Student: What is the target?

Tutor: It is a protein from the flowering-plant group Pentapetalae, annotated as containing a plant-type leucine-rich repeat N-terminal domain. Our sequence may be just one domain of it.

Student: Here is the target: MNQLTGTIPGRIFTFPITNLQLQRNLFSGRIAPDGQVSIANVDLSYNRLSGEISPLFSTVQSLYLNNNRFTGQVPGSFVDRLLAANIQVLYLQHNFLTGIQIDPTAEIPVSSSLCLQYNCMVPPVQTPCPLKAGKQTARPTAQCN

And here is the starting design, a 66-residue minibinder: MSREEEARRIARLLAAQLLRQPPRSREELRAMRAIVREAGRGDPEDFRRLERLFDRYERAYEEAER

Where do they meet?

Tutor: Near the target's N-terminus. The site includes a nonpolar patch formed by Pro9, Ile12, Phe15, Ile17, Leu22 and Phe27, with Arg11 at its edge, and a stretch from Thr18 to Gln23 that offers hydrogen bonds. The binder faces it with its first two helices and the loop between them. All structures here are predicted, and every verdict on binding is computed from them rather than measured.

Student: With the starting design as the baseline, what does L13F do to the binder?

Tutor: Computed binding goes down. The binder's Leu13, in helix 1, nestles against the target's Pro9, Ile12, Leu22 and Phe27. With phenylalanine, the mutant has no reliable predicted pose. The ring is just as nonpolar, so its bulk and rigidity are the likelier problem.

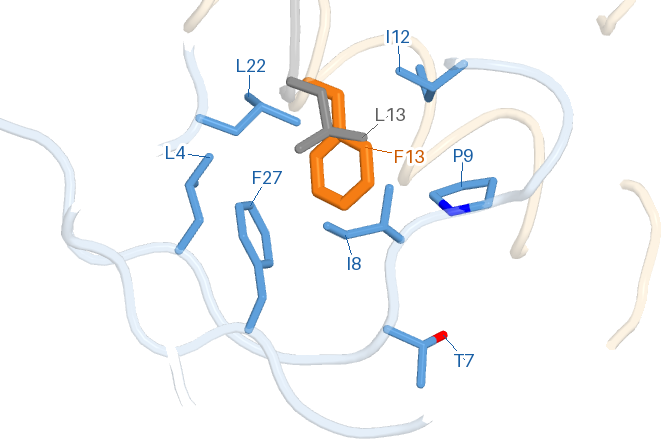
L13F near the target's Pro9, Ile12, Leu22 and Phe27, with the old side chain gray, the new one orange and target residues blue. Here and below, any dashes link polar atoms that lie close in one sampled model; a bond that most other predictions lack is treated as absent in the text.

Student: What about E6D?

Tutor: The modelled interaction gets weaker. Glu6, in helix 1, touches the target's Pro9 and forms a salt bridge with Arg11, while lying near the like-charged Asp34. Aspartate leaves the binder's placement uncertain. It keeps the charge, but is shorter and less favorable in a helix, and either could matter.

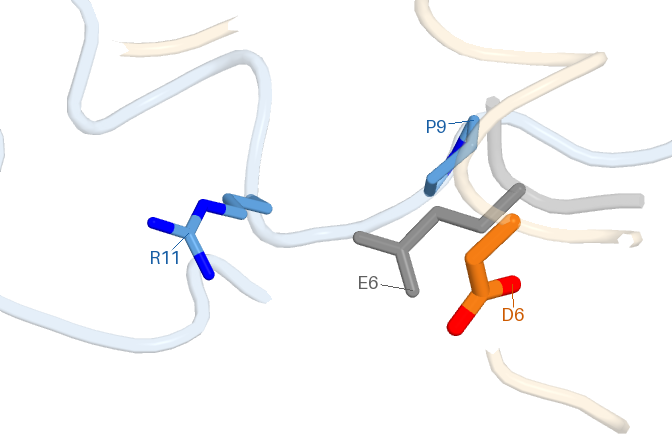
E6D beside the target's Pro9 and Arg11.

Student: And L13R?

Tutor: That is a predicted loss, with no dependable pose. Arginine brings a charge to where leucine meets the target's Pro9, Ile12, Leu22 and Phe27, and such nonpolar surroundings probably cannot repay the cost of stripping water from it.

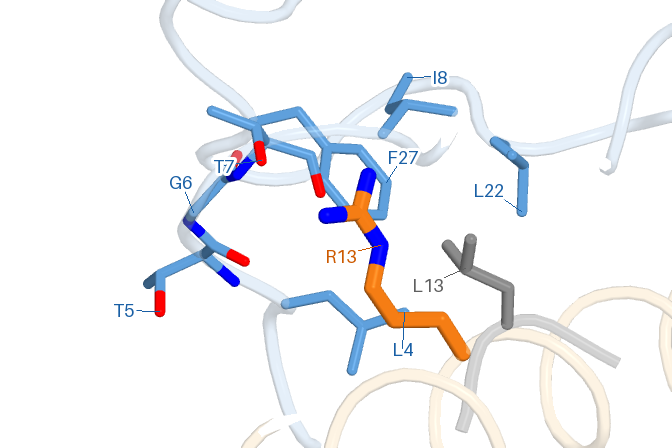
L13R, laid onto the baseline's pose, near the target's Thr7, Ile8, Leu22 and Phe27.

Student: How does I35E fare?

Tutor: Computed binding goes up, and this mutant becomes the baseline. Ile35, in helix 2, rests on the target's Phe15. Glutamate keeps that contact, reaches Pro16 and forms a salt bridge with Arg11. The binder's Arg9 also gains a hydrogen bond to Thr7, while Glu6 lets go of Pro9 and Arg11. Glutamate may suit this rim because its carbons can pack while its tip stays polar.

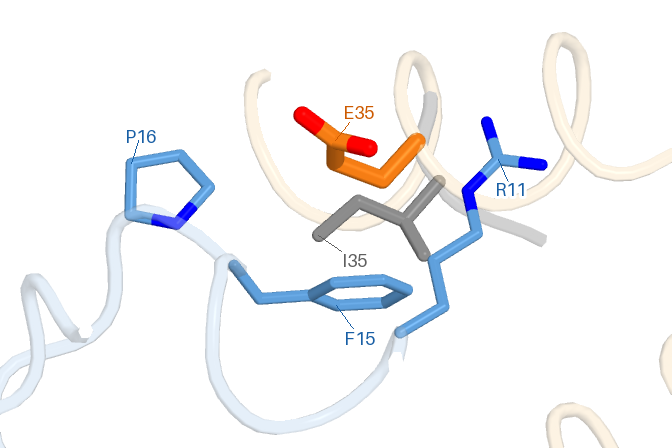
I35E with the target's Arg11, Phe15 and Pro16.

Student: What happens with R56E?

Tutor: It brings a large predicted gain and joins I35E in the baseline. Neither arginine nor glutamate at this helix 3 position has a lasting contact with the target. Elsewhere, the binder's Glu6 returns to Pro9 and Glu28 adds a hydrogen bond to Thr18, but Glu35 loses its salt bridge with Arg11. These shifts hardly explain so big a change, which may come from overall charge or the binder's own fold.

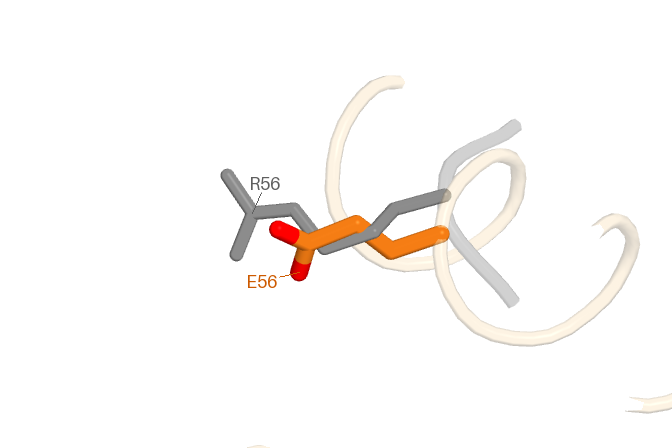
R56E, with no target residue close enough to be drawn.

Student: What does R20F do?

Tutor: The modelled interaction gets much weaker. Arg20, in helix 1, lies along the target's Gln21 and Gln23, hydrogen bonding to both backbones and to the Gln23 side chain. A phenylalanine ring cannot make those bonds, which plausibly explains why no convincing pose emerges.

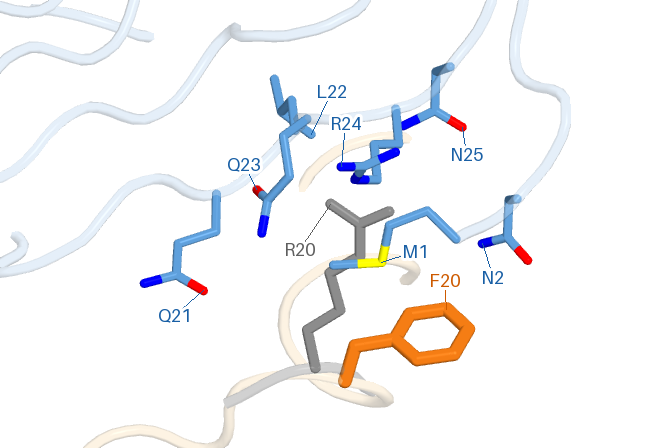
R20F near the target's Gln21, Leu22 and Gln23.

Student: And R9A?

Tutor: Computed binding goes down. Arg9, in helix 1, hydrogen bonds to the backbone and side chain of the target's Thr7 and leans on Pro9. Alanine keeps only the Pro9 contact. The binder's Glu6 and Ile10 also come off Pro9, though Ala31 picks up Pro16. The Thr7 bonds seem to help secure this end of the interface.

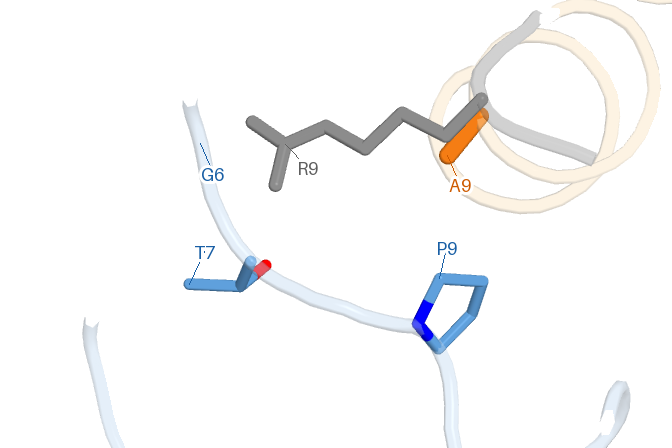
R9A beside the target's Gly6, Thr7 and Pro9.

Student: What comes of F47D?

Tutor: A predicted gain, so the baseline now carries I35E+R56E+F47D. Position 47 is in helix 3 and has no persistent target contact before or after. The only interface change is that the binder's Glu6 leaves Pro9, so the contacts do not account for the result. Like the other retained edits, it makes the binder more negative, but that is only a possible cause.

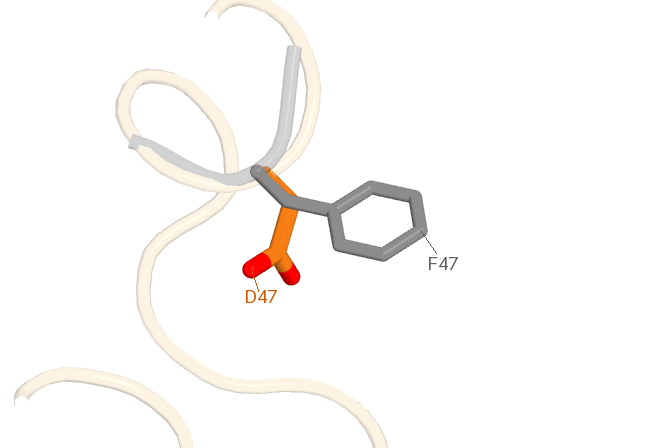
F47D, with no target residue near enough to show.

Student: How about E6H?

Tutor: Computed binding drops sharply. In this baseline, Glu6 merely sits near the target's like-charged Asp34. Histidine removes that pairing and touches Pro9, and the binder's Ala31 reaches Pro16. Those changes look harmless, so they leave the loss unexplained. Both replacements here form helices less readily than glutamate, which might contribute.

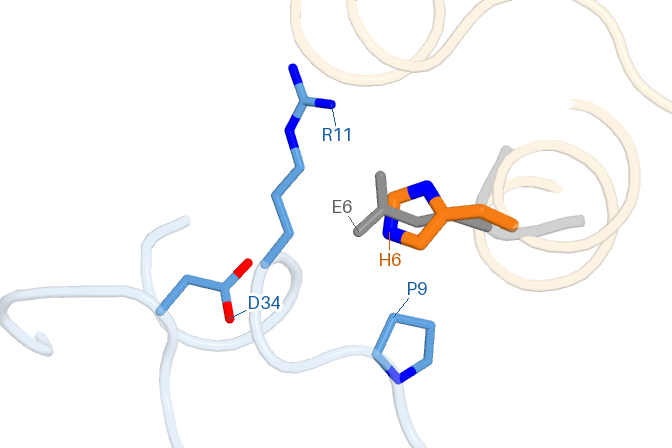
E6H with the target's Pro9, Arg11 and Asp34.

Student: What is the effect of L14E?

Tutor: A large predicted loss. Leu14, in helix 1, covers the target's Ile12 and Phe15, and with glutamate the binder has no trustworthy pose. A carboxylate is probably costly against this greasy surface, so adding negative charge does not help everywhere.

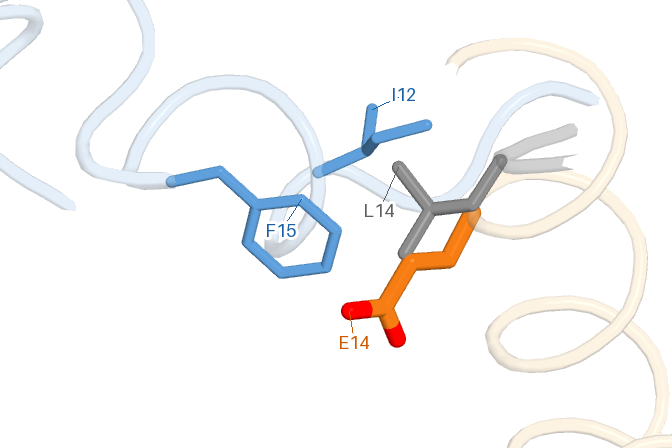
L14E next to the target's Ile12 and Phe15.

Student: And E28K?

Tutor: The modelled interaction weakens greatly. Glu28, in helix 2, lies against the target's Ile17 and hydrogen bonds to both the backbone and side chain of Thr18. With lysine, the placement becomes uncertain. Lysine reverses the charge and cannot accept hydrogen bonds, so it presumably cannot take over this role.

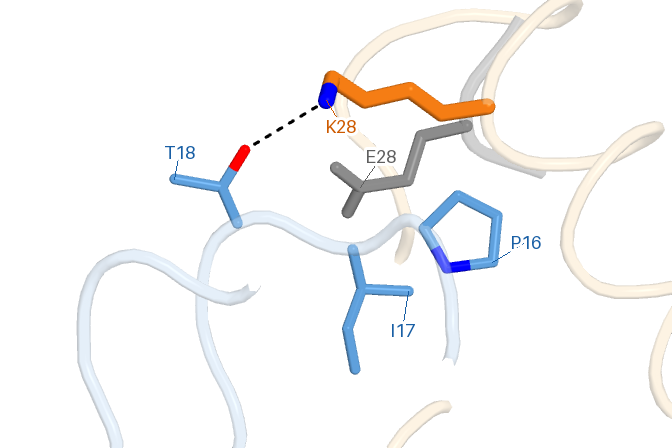
E28K near the target's Pro16, Ile17 and Thr18.

Student: What about E28Q?

Tutor: Computed binding falls steeply. Glutamine keeps the bond to the target's Thr18 side chain but loses the backbone bond and the Ile17 contact. Farther off, the binder's Arg9 gives up its bond to the Thr7 side chain and touches Gly6, Arg20 stops packing against Gln23, and Ala31 meets Pro16. Glutamine is nearly glutamate's shape, which suggests that the carboxylate itself matters.

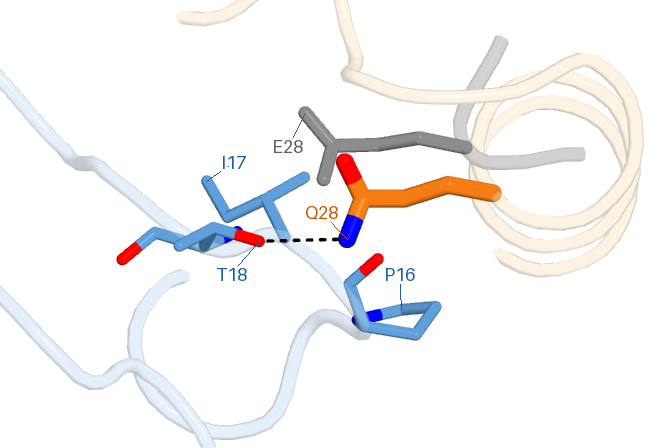
E28Q beside the target's Pro16, Ile17 and Thr18.

Student: How does I10F turn out?

Tutor: The predicted loss is large. Ile10, in helix 1, fits among the target's Pro9, Arg11 and Phe15. The phenylalanine mutant cannot be placed with confidence, perhaps because the ring is too big for that space.

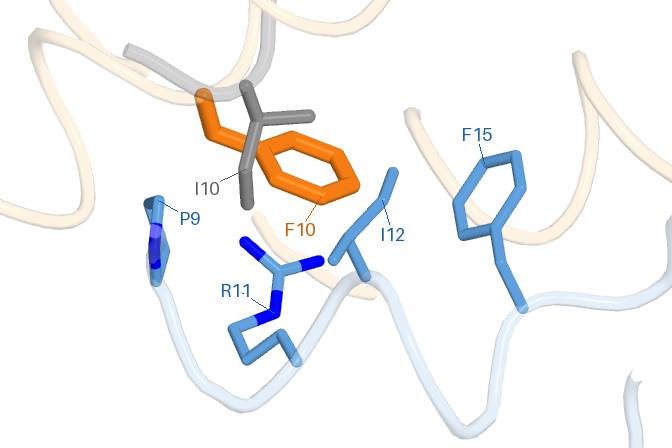
I10F among the target's Pro9, Arg11, Ile12 and Phe15.

Student: What does E28V give?

Tutor: A much weaker modelled interaction, without a reliable pose. Valine might seem a match for the target's Ile17, but it is short and its side chain cannot hydrogen bond to Thr18. Together with lysine and glutamine, it points to a need for glutamate's charged, bond-accepting tip.

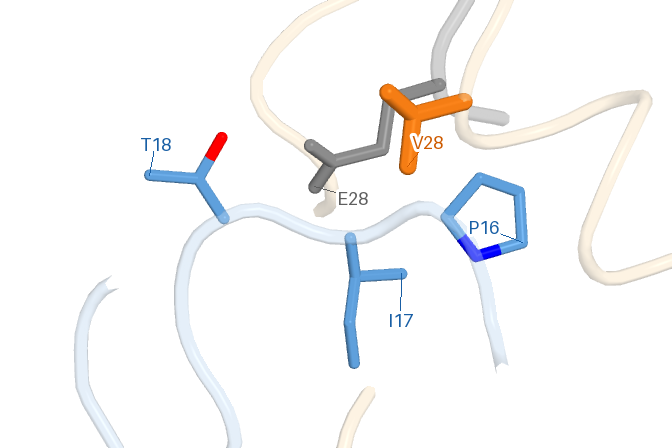
E28V with the target's Pro16, Ile17 and Thr18.

Student: And L13M?

Tutor: Computed binding is about unchanged, and the baseline keeps leucine. Leu13 now touches the target's Pro9, Leu22 and Phe27, and methionine holds these while adding Ile8 and Ile12. The binder's Met1 and Glu6 reach Pro9, while Leu14 loses Ile12. A flexible nonpolar chain apparently adapts to this pocket, though the extra contacts bring no clear benefit.

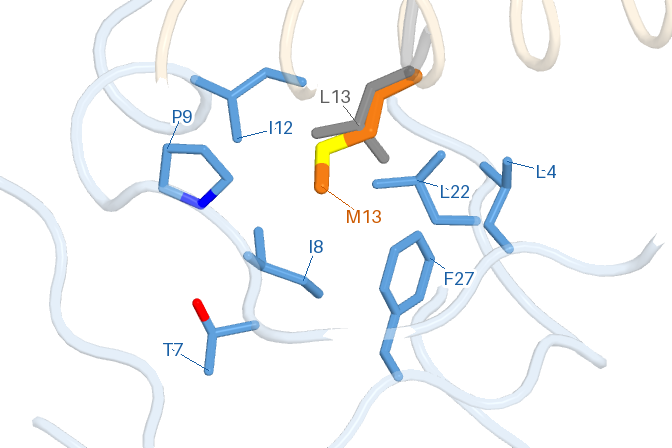
L13M among the target's Ile8, Pro9, Ile12, Leu22 and Phe27.

Student: What happens with L13Y?

Tutor: The modelled interaction gets far weaker. Tyrosine keeps the target's Pro9 and Phe27, adds Leu4 and Ile12, and hydrogen bonds to the backbone of Thr5 and Thr7, while the binder's Glu6 touches Pro9. However, the Leu22 contact disappears. Considering phenylalanine too, I infer that a rigid ring fits poorly here, whatever new bonds it makes.

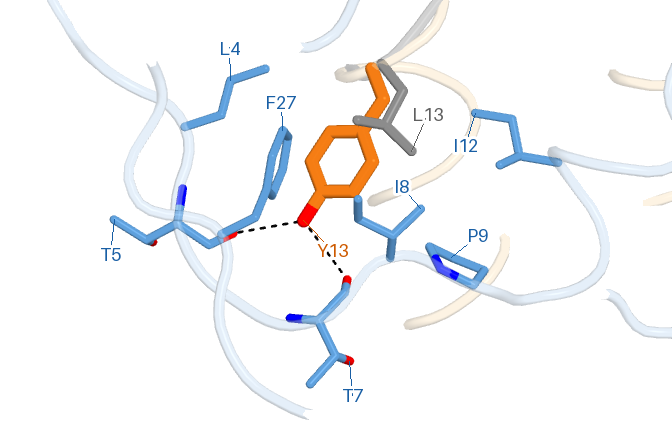
L13Y near the target's Leu4, Thr5, Thr7, Pro9, Ile12 and Phe27.

Student: How about R9V?

Tutor: Computed binding declines. Like alanine, valine touches the target's Pro9 but cannot replace arginine's hydrogen bonds to Thr7. The binder's Ile10 and Leu13 slip off Pro9 and Leu14 off Ile12, although Glu6 gains Pro9. Both substitutions suggest that nonpolar contact alone is not enough here.

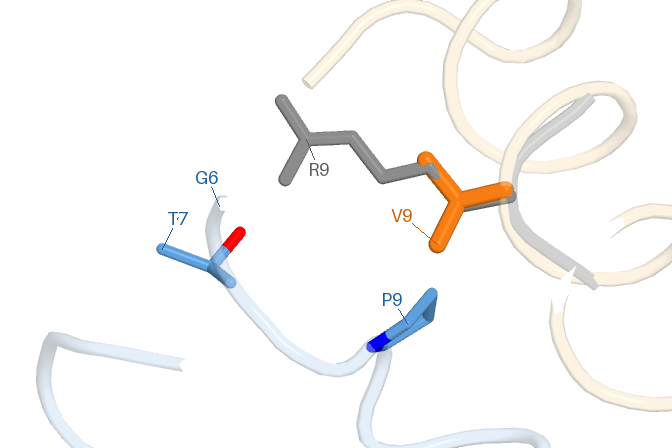
R9V beside the target's Gly6, Thr7 and Pro9.

Student: What does M32I do?

Tutor: It causes a large predicted loss. Met32, in helix 2, rests on the target's Ile17, and so does isoleucine. The contacts change along helix 1 instead: Arg9 trades the Thr7 side chain for the Thr5 backbone, Ile10 trades Phe15 for Ile12, Leu13 leaves Pro9, and Glu6 touches it. Isoleucine branches close to the backbone and may nudge the binder into a poorer fit.

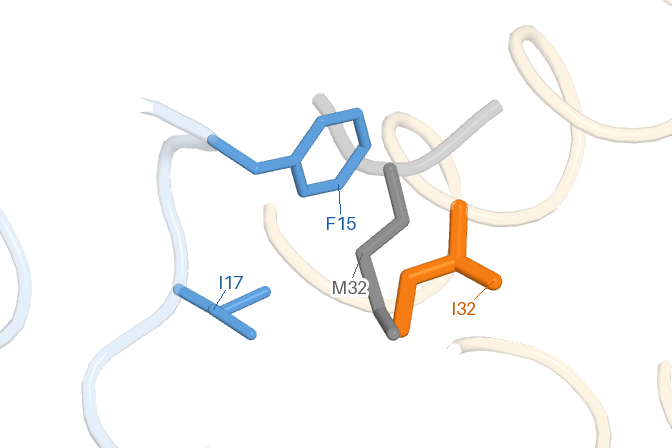
M32I near the target's Phe15 and Ile17.

Student: And R20M?

Tutor: The modelled interaction gets weaker. Methionine still lies against the target's Gln21, but arginine's hydrogen bonds and its Gln23 contact are gone, and the binder's Gln17 no longer packs against Leu20. The loss is smaller than with phenylalanine, perhaps because a flexible chain mimics arginine's stem, though neither replaces its polar head.

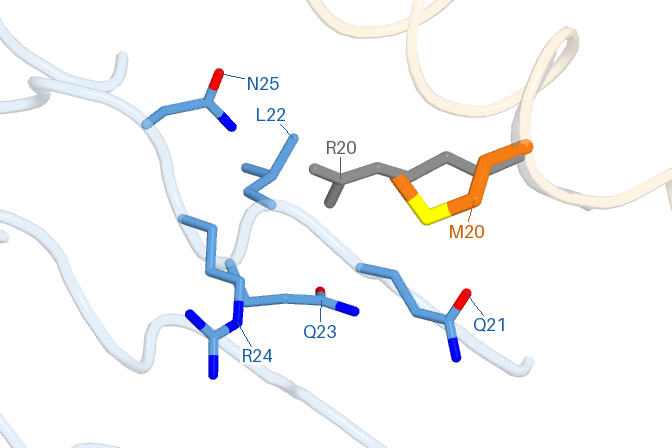
R20M by the target's Gln21, Leu22 and Gln23.

Student: Which design comes out best overall?

Tutor: The one carrying I35E+R56E+F47D. Its computed binding is far stronger than the starting design's, and its interface is predicted with confidence. Its sequence is: MSREEEARRIARLLAAQLLRQPPRSREELRAMRAEVREAGRGDPEDDRRLERLFDEYERAYEEAER

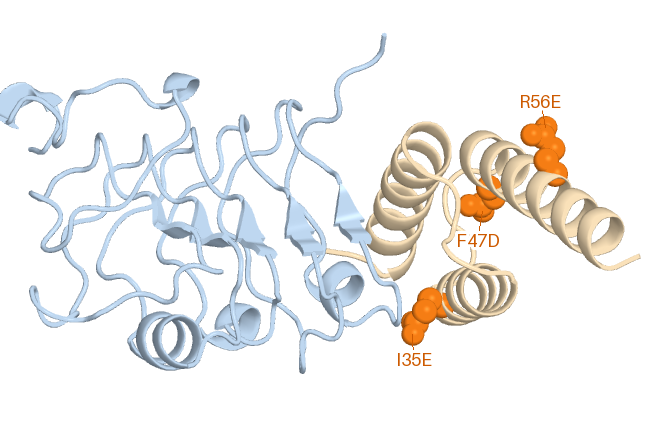
The whole final complex, with the target pale blue, the binder pale orange and the side chains changed by I35E+R56E+F47D as orange spheres.

Student: So what does this target want from a binder?

Tutor: The predictions favor a nonpolar, nonaromatic center. On the binder, that means Ile10 against the target's Pro9 and Phe15, leucine or methionine at position 13 against Leu22 and Phe27, Leu14 over Ile12 and Phe15, and Met32 on Ile17.

Around it, they favor long polar side chains that reach the target's backbone: Arg9 to Thr7, Arg20 to Gln21 and Gln23, and Glu28 to Thr18. The binder's Gln17 also bonds to the backbone of Asn19 and Gln21, though no mutant tests it. Glutamate is preferred at position 6 and at position 35, beside the target's Phe15 and Pro16, without a salt bridge to Arg11 appearing necessary. Acidic residues at 47 and 56, away from the interface, are favored for reasons the contacts leave open.

The predictions argue against aromatic rings at binder positions 10, 13 and 20, charges at 13 and 14, isoleucine at 32, and giving up the hydrogen bonds at 9, 20 and 28, even for a side chain of similar shape.